# Side-chain replacements in a minibinder for a cupin domain

A tryptophan, with its broad, flat ring, is the landmark of this site on a (S)-ureidoglycine aminohydrolase cupin domain-containing protein from Pseudomonadota. The binder is a 63-residue minibinder that faces the site mainly with its second helix. All structures and binding outcomes here are predictions, with no experiment behind them.

Target sequence: MSLTIIDRSMTIARLHPWGSLSKLGAEILEGGDVQAYGDATHGAPADPINAGYFGTSKGTYRLVYPFSEQATILQGEVRITDESTGRSALFRAGDSWFVEKGTSTLWEVLSDSFTKHYLAFS

Starting binder: VSGRRLSPAERERERRELIAEDEPALAAVRRQLREGGLSDDERKQAEYDAFRLSIELVFLYAQ

Co-folded model of the target and the binder:
């Protein structure tokens, strides 16, 4: 198959639950037991190029990126801070970013949840 | 209502414990998928578990 449509209306209720975000090694700062959700759209996580949906419940957490990523917010509102520079931006549906492998990020999920679609490069 | 933040040493211990749990679990699920004999529902669950465990390990190795 060569074409996959990305559903702009995706919500965490429609994704498989992964359980606690802490299982990804995230440092959860606020929001209690922040839950993670996702499904692949292309490839597998260890592949050099892979893509999927990802989202979490509300919270504040820190995570180091294990790959470079281009992503678009589909639903919700998040603030992402690049901790190496202090640069911060607010992202809402349709907004995108690129993040380099190894970047430490601070996430603030301001809505009840968020979803994104990502393309990851190792 | 934040919980207590873990120290760097506590986070590293937790990371190592998660890796130690996930690696054999992923190997077991992959063996299950190779050997077959699963119902459709069991196969779908095992495929999802392999996906989840592999992404957990990708992240844990990088922290």
């Amino acid at each position: 198959m060569s074409l996959t449509i990305i559903d702009r209306s995706m919500t965490i209720a429609r994704l498989h639950p992964w359980g606690s975000l802490s299982k990804l090694g995230a440092e959860i700062l606020e929001g209690g037991d922040v839950q993670a959700y996702g499904d692949a759209t292309h490839g597998a996580p260890a592949d050099p190029i892979n893509a999927g949906y990802f989202g979490t419940s509300k919270g504040t957490y820190r995570l180091v990126y294990p790959f470079s990523e281009q992503a678009t917010i589909l639903q919700g509102e998040v603030r992402i801070t690049d901790e190496s520079t202090g640069r911060s931006a607010l992202f809402r549906a349709g907004d995108s970013w690129f993040v380099e492998k190894g970047t430490s990020t601070l996430w603030e999920v301001l809505s009840d949840s968020f979803t994104k679609h990502y393309l990851a490069f190792s | 209502v934040s919980g207590r933040r873990l120290s760097p040493a506590e986070r590293e211990r937790e990371r190592r414990e998660l890796i130690a749990e996930d690696e054999p679990a992923l190997a077991a699920v992959r063996r299950q998928l190779r050997e077959g004999g699963l119902s459709d529902d069991e196969r779908k669950q095992a495929e999802y578990d392999a996906f989840r465990l592999s992404i957990e390990l990708v992240f844990l190795y990088a922290q």

Each design is made from, and compared with, the best so far, called the working design. Replacements are always in the binder.

## R5E

Binder Arg5, in a loop, rests against the target's Leu29. What does reversing its charge do?

Computed binding goes down sharply, and no reliable complex emerges. Repulsion from the target's nearby Glu27 is a plausible cause.

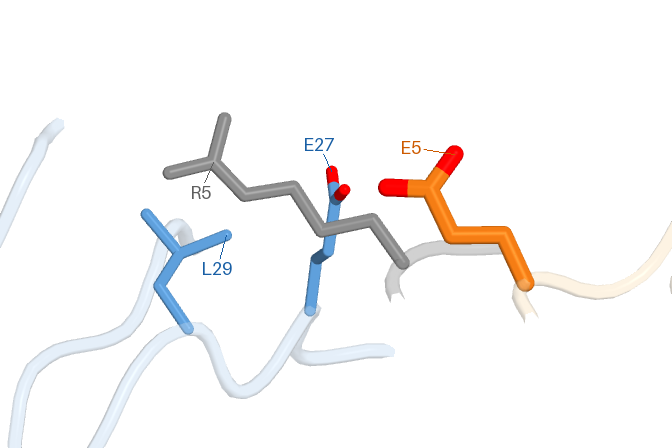
R5E near target Glu27 and Leu29, with the old side chain gray, the new one orange and the target's residues blue. Each close-up shows one of several predicted models, with close polar atoms joined by dashes; the text goes by what most predictions agree on, which may be fewer bonds.

## R11Y/L60M

Binder Arg11, in the first helix, touches target Glu27, and Leu60 touches target Leu24. How do tyrosine and methionine fare?

The design is predicted to bind much worse, with its placement uncertain. Losing a positive charge near Glu27 may matter, but either replacement could be responsible.

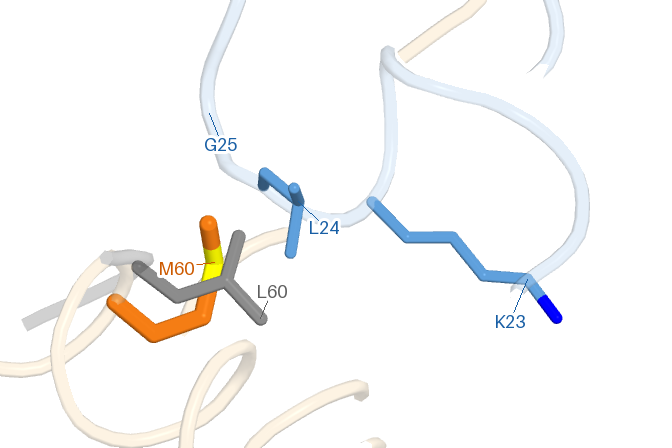
L60M beside target Lys23, Leu24 and Gly25.

## Y48G

Binder Tyr48 lies against the target's His16 and Trp18 and hydrogen-bonds to the backbone of Pro17. What happens without this side chain?

Computed binding goes up, and Y48G enters the working design. Gly48 only grazes His16, while binder Arg11 and Gln63 lose their hold on target Glu27 and Val64, respectively. These losses do not explain the gain.

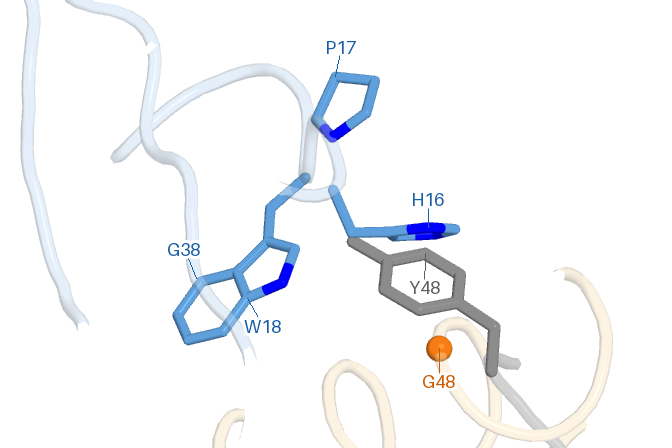
Y48G with target His16, Pro17, Trp18 and Gly38.

## S54D/F59Q

Binder Ser54 touches target Pro45, and Phe59 sits among target Leu24, Leu63, Pro66 and Phe67. What follows from aspartate and glutamine here?

The pair is predicted to be strongly deleterious, leaving no dependable binding mode. A polar amide probably suits that hydrophobic patch poorly, though Asp54 may contribute.

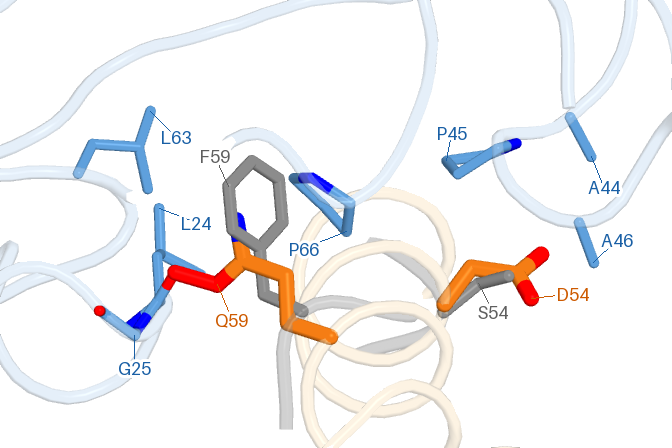
S54D/F59Q near target Leu24, Pro45, Leu63 and Pro66.

## L18V/I55A/E56N

Binder Leu18 touches target Lys23, Ile55 meets Trp18 and Pro45, and Glu56 meets Lys23 and Leu24. How do three smaller side chains compare?

They are predicted to bind worse. Val18 and Ala55 keep their partners, but Asn56 loses Leu24. Binder Val58 gains target Ala46, and binder Arg52 no longer sits near the like-charged Lys23, yet thinner hydrophobic coverage may outweigh both.

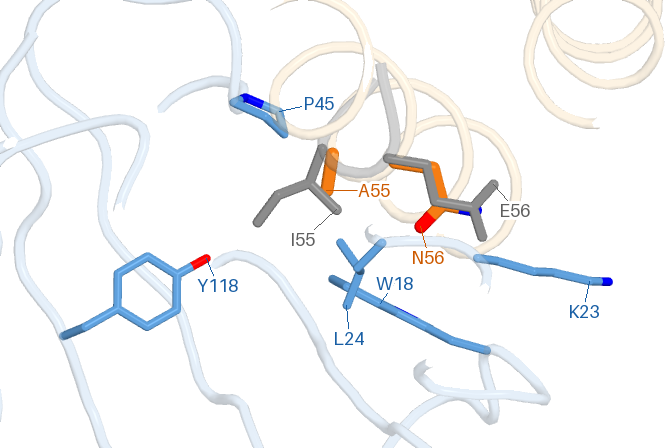
I55A/E56N with target Trp18, Lys23, Leu24 and Pro45.

## R52M/S54E/E56F

Binder Arg52 lies on target Trp18 near the positive Lys23, Ser54 touches Pro45, and Glu56 touches Lys23 and Leu24. What does this trio do?

It is predicted to be beneficial, and all three replacements join the working design. Met52 keeps Trp18 without the charge repulsion, Glu54 keeps Pro45, and Phe56 adds Trp18 to its partners. Better nonpolar cover of the tryptophan is a likely reason, though the credit cannot be divided.

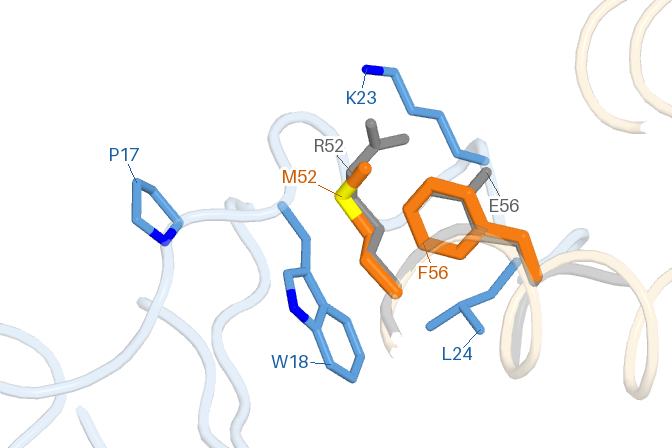
R52M/E56F around target Trp18, Lys23 and Leu24.

## E54S/F56Q

Binder Glu54 touches target Pro45, while Phe56 spans Trp18, Lys23 and Leu24. What comes of restoring serine and introducing glutamine?

Computed binding goes down. Ser54 still meets Pro45, but Gln56 reaches only Lys23 and Leu24, which points to the lost contact with Trp18 without proving it.

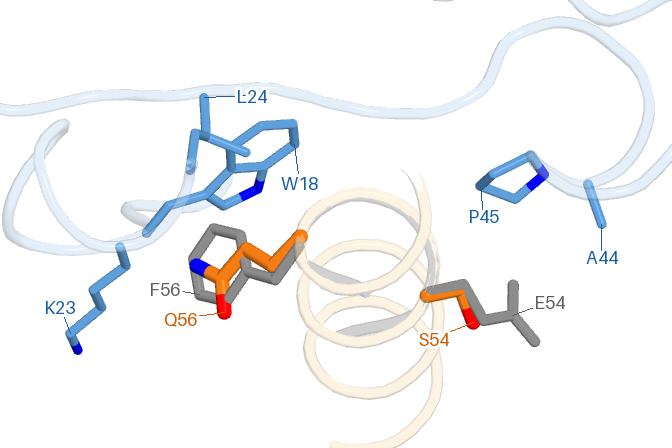
E54S/F56Q with target Trp18, Lys23, Leu24 and Pro45.

## V1A/F51R/V58F

Binder Val1 touches target Asp33, Phe51 nestles among Trp18, Asp39, Ala40 and Pro45, and Val58 meets Pro45, Pro66 and Phe67. How does this combination fare?

It is predicted to bind far worse. Ala1 makes no lasting contact, Phe58 adds target Ala46, and Arg51 merely brushes Ala40, Gly43 and Ala44. Losing the ring between Trp18 and Pro45 is the likeliest cost.

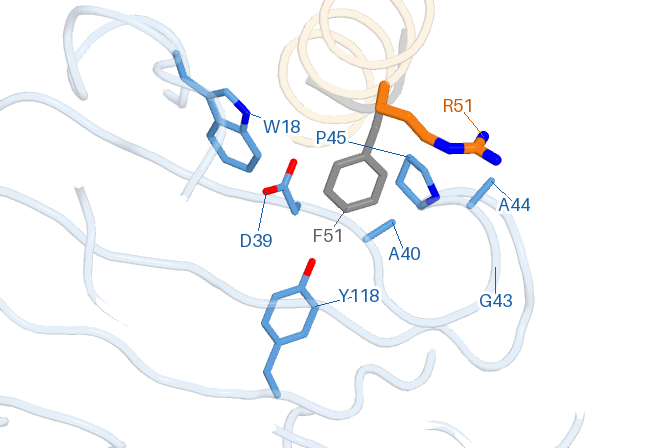
F51R among target Trp18, Asp39, Ala40 and Pro45.

## R11A/F59A/L60F

Binder Arg11 grazes target Glu27, Phe59 fills the patch between Leu24 and Phe67, and Leu60 skims Lys23, Leu24 and Gly25. What if the ring moves one position along and Arg11 is trimmed?

Computed binding drops steeply, and the binder cannot be placed with confidence. Alanine presumably leaves the patch empty, and a neighboring ring, facing another way on the helix, is unlikely to fill it.

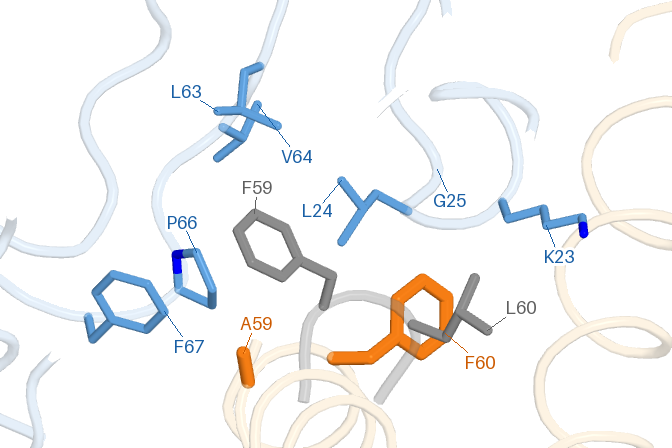
F59A/L60F, laid onto the earlier design's pose, near target Leu24, Leu63, Pro66 and Phe67.

## L18M/F59K

Binder Leu18 lightly touches target Ser22 and Lys23, and Phe59 occupies its hydrophobic patch. How do methionine and lysine perform?

The prediction is strongly deleterious, with no trustworthy pose. Putting a charge between the target's Leu24 and Leu63 seems costlier than the mild change at position 18.

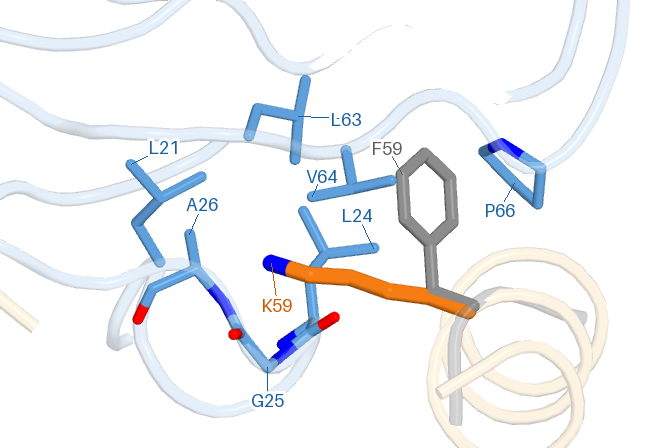
F59K, laid onto the earlier design's pose, near target Leu24, Leu63 and Pro66.

## F56Y/V58Y

Binder Phe56 contacts target Trp18, Lys23 and Leu24, and Val58 contacts Pro45, Pro66 and Phe67. What do two tyrosines bring?

The design is predicted to bind much worse. Both keep the old partners. Tyr56 adds a hydrogen bond to the Trp18 backbone, and Tyr58 reaches target Ala46 and hydrogen-bonds to Ser122 and the Pro66 backbone. Binder Gln63 loses a bond to the backbone of target Leu24, but the contacts hardly explain so large a fall.

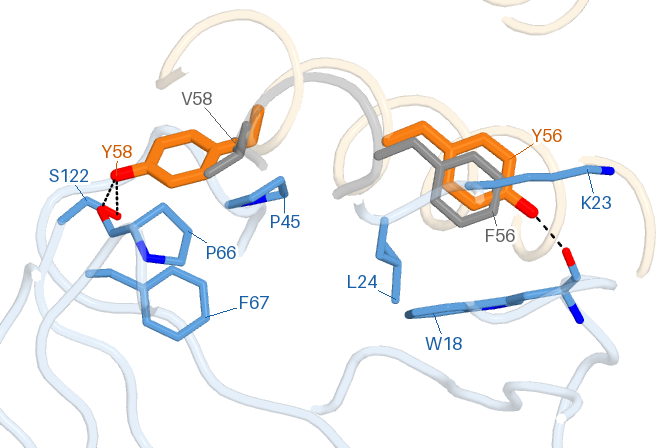
F56Y/V58Y with target Trp18, Leu24, Pro66 and Ser122.

## V58Y/Y61R

Binder Val58 touches target Pro45, Pro66 and Phe67, whereas Tyr61 has no stable partner on the target. What is the effect of this pairing?

Computed binding goes up, and the working design takes both replacements. Tyr58 adds target Ala46 and a hydrogen bond to Ser122, while Arg61 stays out of contact. The tyrosine probably supplies the gain, which casts suspicion on F56Y in the previous design, although an effect of Arg61 cannot be excluded.

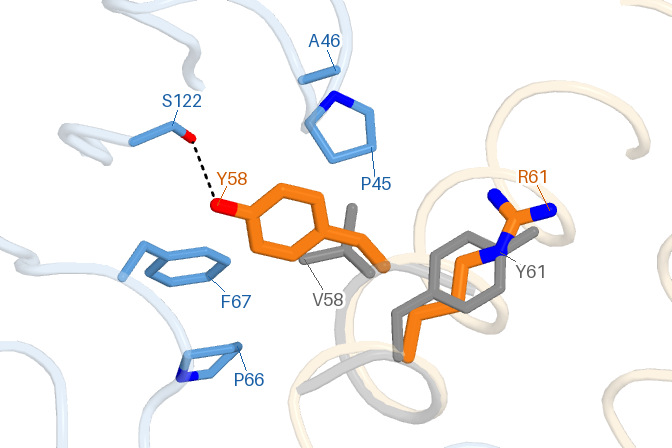
V58Y/Y61R with target Pro45, Ala46, Pro66, Phe67 and Ser122.

## V1A/Y58L/F59I

Binder Val1 now has no lasting target contact, while Tyr58 and Phe59 together cover the target's Pro66 and Phe67 and their surroundings. What happens with aliphatic side chains?

Computed binding falls a long way. Ala1 remains free, Leu58 keeps only Pro45, and Ile59 only Leu24 and Pro66. Binder Gln45 gains a hydrogen bond to target His16, apparently too little to offset the lost rings.

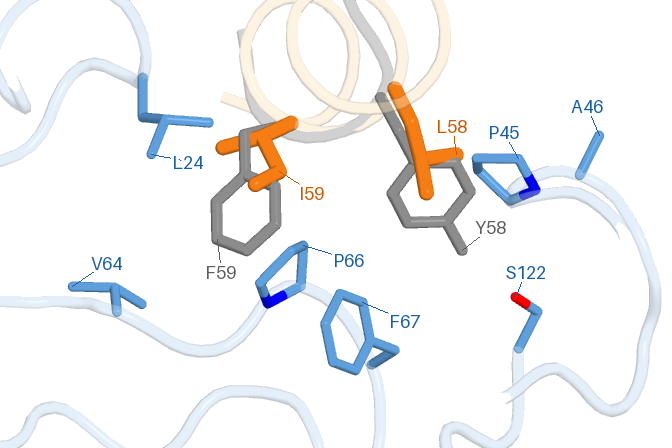
Y58L/F59I near target Leu24, Pro45, Pro66 and Phe67.

## F56E

Binder Phe56 lies against target Trp18, Lys23 and Leu24. How does the original glutamate do here?

This single replacement is predicted to be strongly deleterious. Glu56 keeps Lys23 and Leu24 but loses Trp18, and binder Ala62 leaves target Pro66. A nonpolar ring seems worth more here than a negative charge beside the lysine.

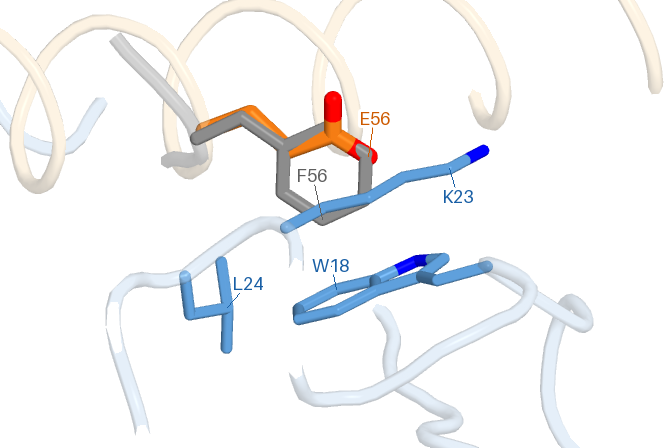
F56E with target Trp18, Lys23 and Leu24.

## R11K/Y58N/F59W

Binder Arg11 skims target Gly25 and Glu27, Tyr58 stretches from Pro45 to Ser122, and Phe59 touches Leu24, Leu63, Pro66 and Phe67. How do lysine, asparagine and tryptophan compare?

They are predicted to bind far worse. Lys11 loses touch, Asn58 retains only Pro45, and Trp59 trades Leu63 for target Tyr65. Binder Gln45 again bonds to target His16. Shrinking position 58 may be enough to explain the drop, so tryptophan's own effect stays uncertain.

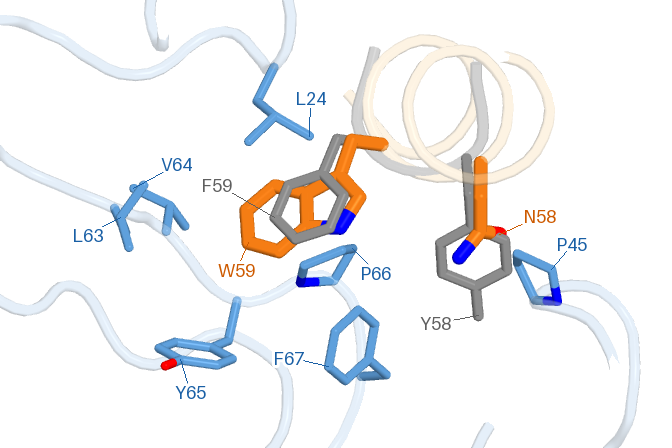
Y58N/F59W near target Leu24, Pro45, Tyr65 and Phe67.

## G3Q

Binder Gly3, in a loop, makes no sustained target contact. Does a glutamine matter?

It is predicted to be neutral, and the working design keeps glycine. Gln3 also finds no partner, and binder Arg5 loses a salt bridge to target Glu27 at no evident cost.

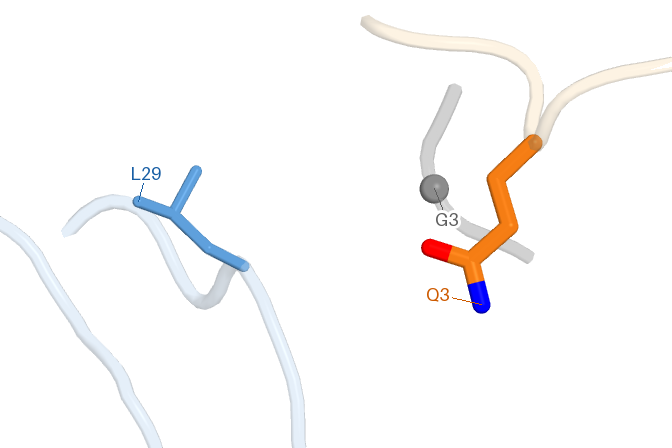
G3Q near target Leu29, with the old binder laid onto the new pose.

## Q45E/Y58E/L60F

Binder Gln45 grazes target His16, Tyr58 covers Pro45, Ala46, Pro66 and Phe67 and bonds to Ser122, and Leu60 skims Lys23 to Gly25. What do two acids and a ring do?

Computed binding goes down sharply. Glu45 still grazes His16 and Phe60 leans on Lys23, but Glu58 holds only Pro45. An acid is probably a poor substitute on this largely nonpolar surface.

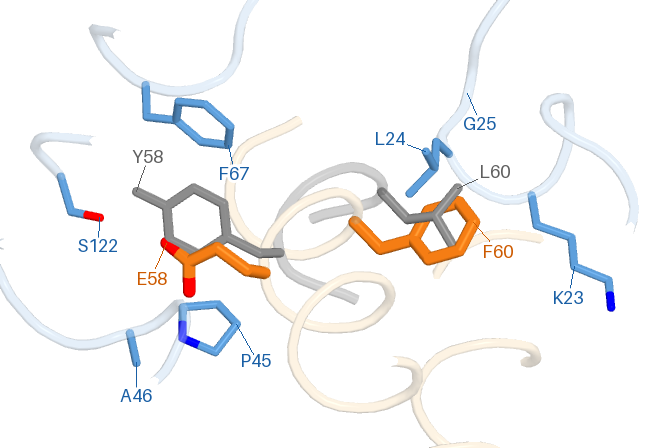
Y58E/L60F with target Lys23, Pro45, Phe67 and Ser122.

## What the target wants

The best design carries Y48G/R52M/S54E/E56F/V58Y/Y61R and is predicted to bind far better than the start, with a confidently modelled interface.

Final binder: VSGRRLSPAERERERRELIAEDEPALAAVRRQLREGGLSDDERKQAEGDAFMLEIFLYFLRAQ

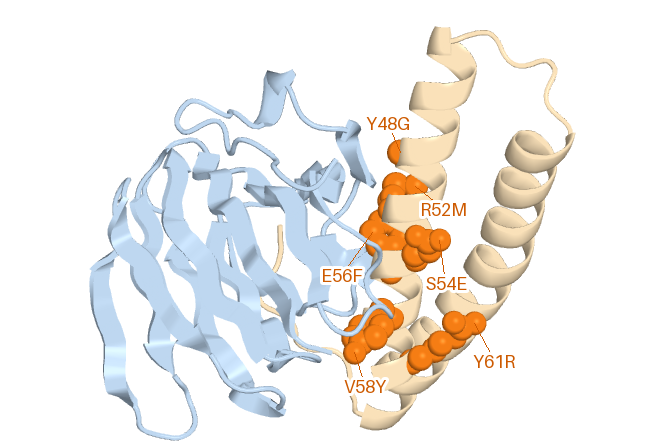
The whole final complex, with the target pale blue, the binder pale orange and side chains that differ from the start as orange spheres.

The predictions favor a helix with nonpolar side chains around the target's Trp18: binder Phe51, Met52, Ile55 and Phe56. Phe56 has the most direct support, since it was replaced alone. Further along, they favor Phe59 against the target's Leu24, Leu63, Pro66 and Phe67, and Tyr58, whose ring covers Pro45 and Pro66 while its hydroxyl reaches Ser122. At the edges, they favor arginine at binder position 5, near target Glu27, and glycine over tyrosine at 48.

The predictions argue against an acid at binder position 5, charged or polar side chains at 51, 56 and 59, and smaller ones in place of Tyr58 or Phe59, though most of these were tested alongside other replacements. Even tyrosine at 56 is suspect, so extra hydrogen bonds are no guarantee of better computed binding.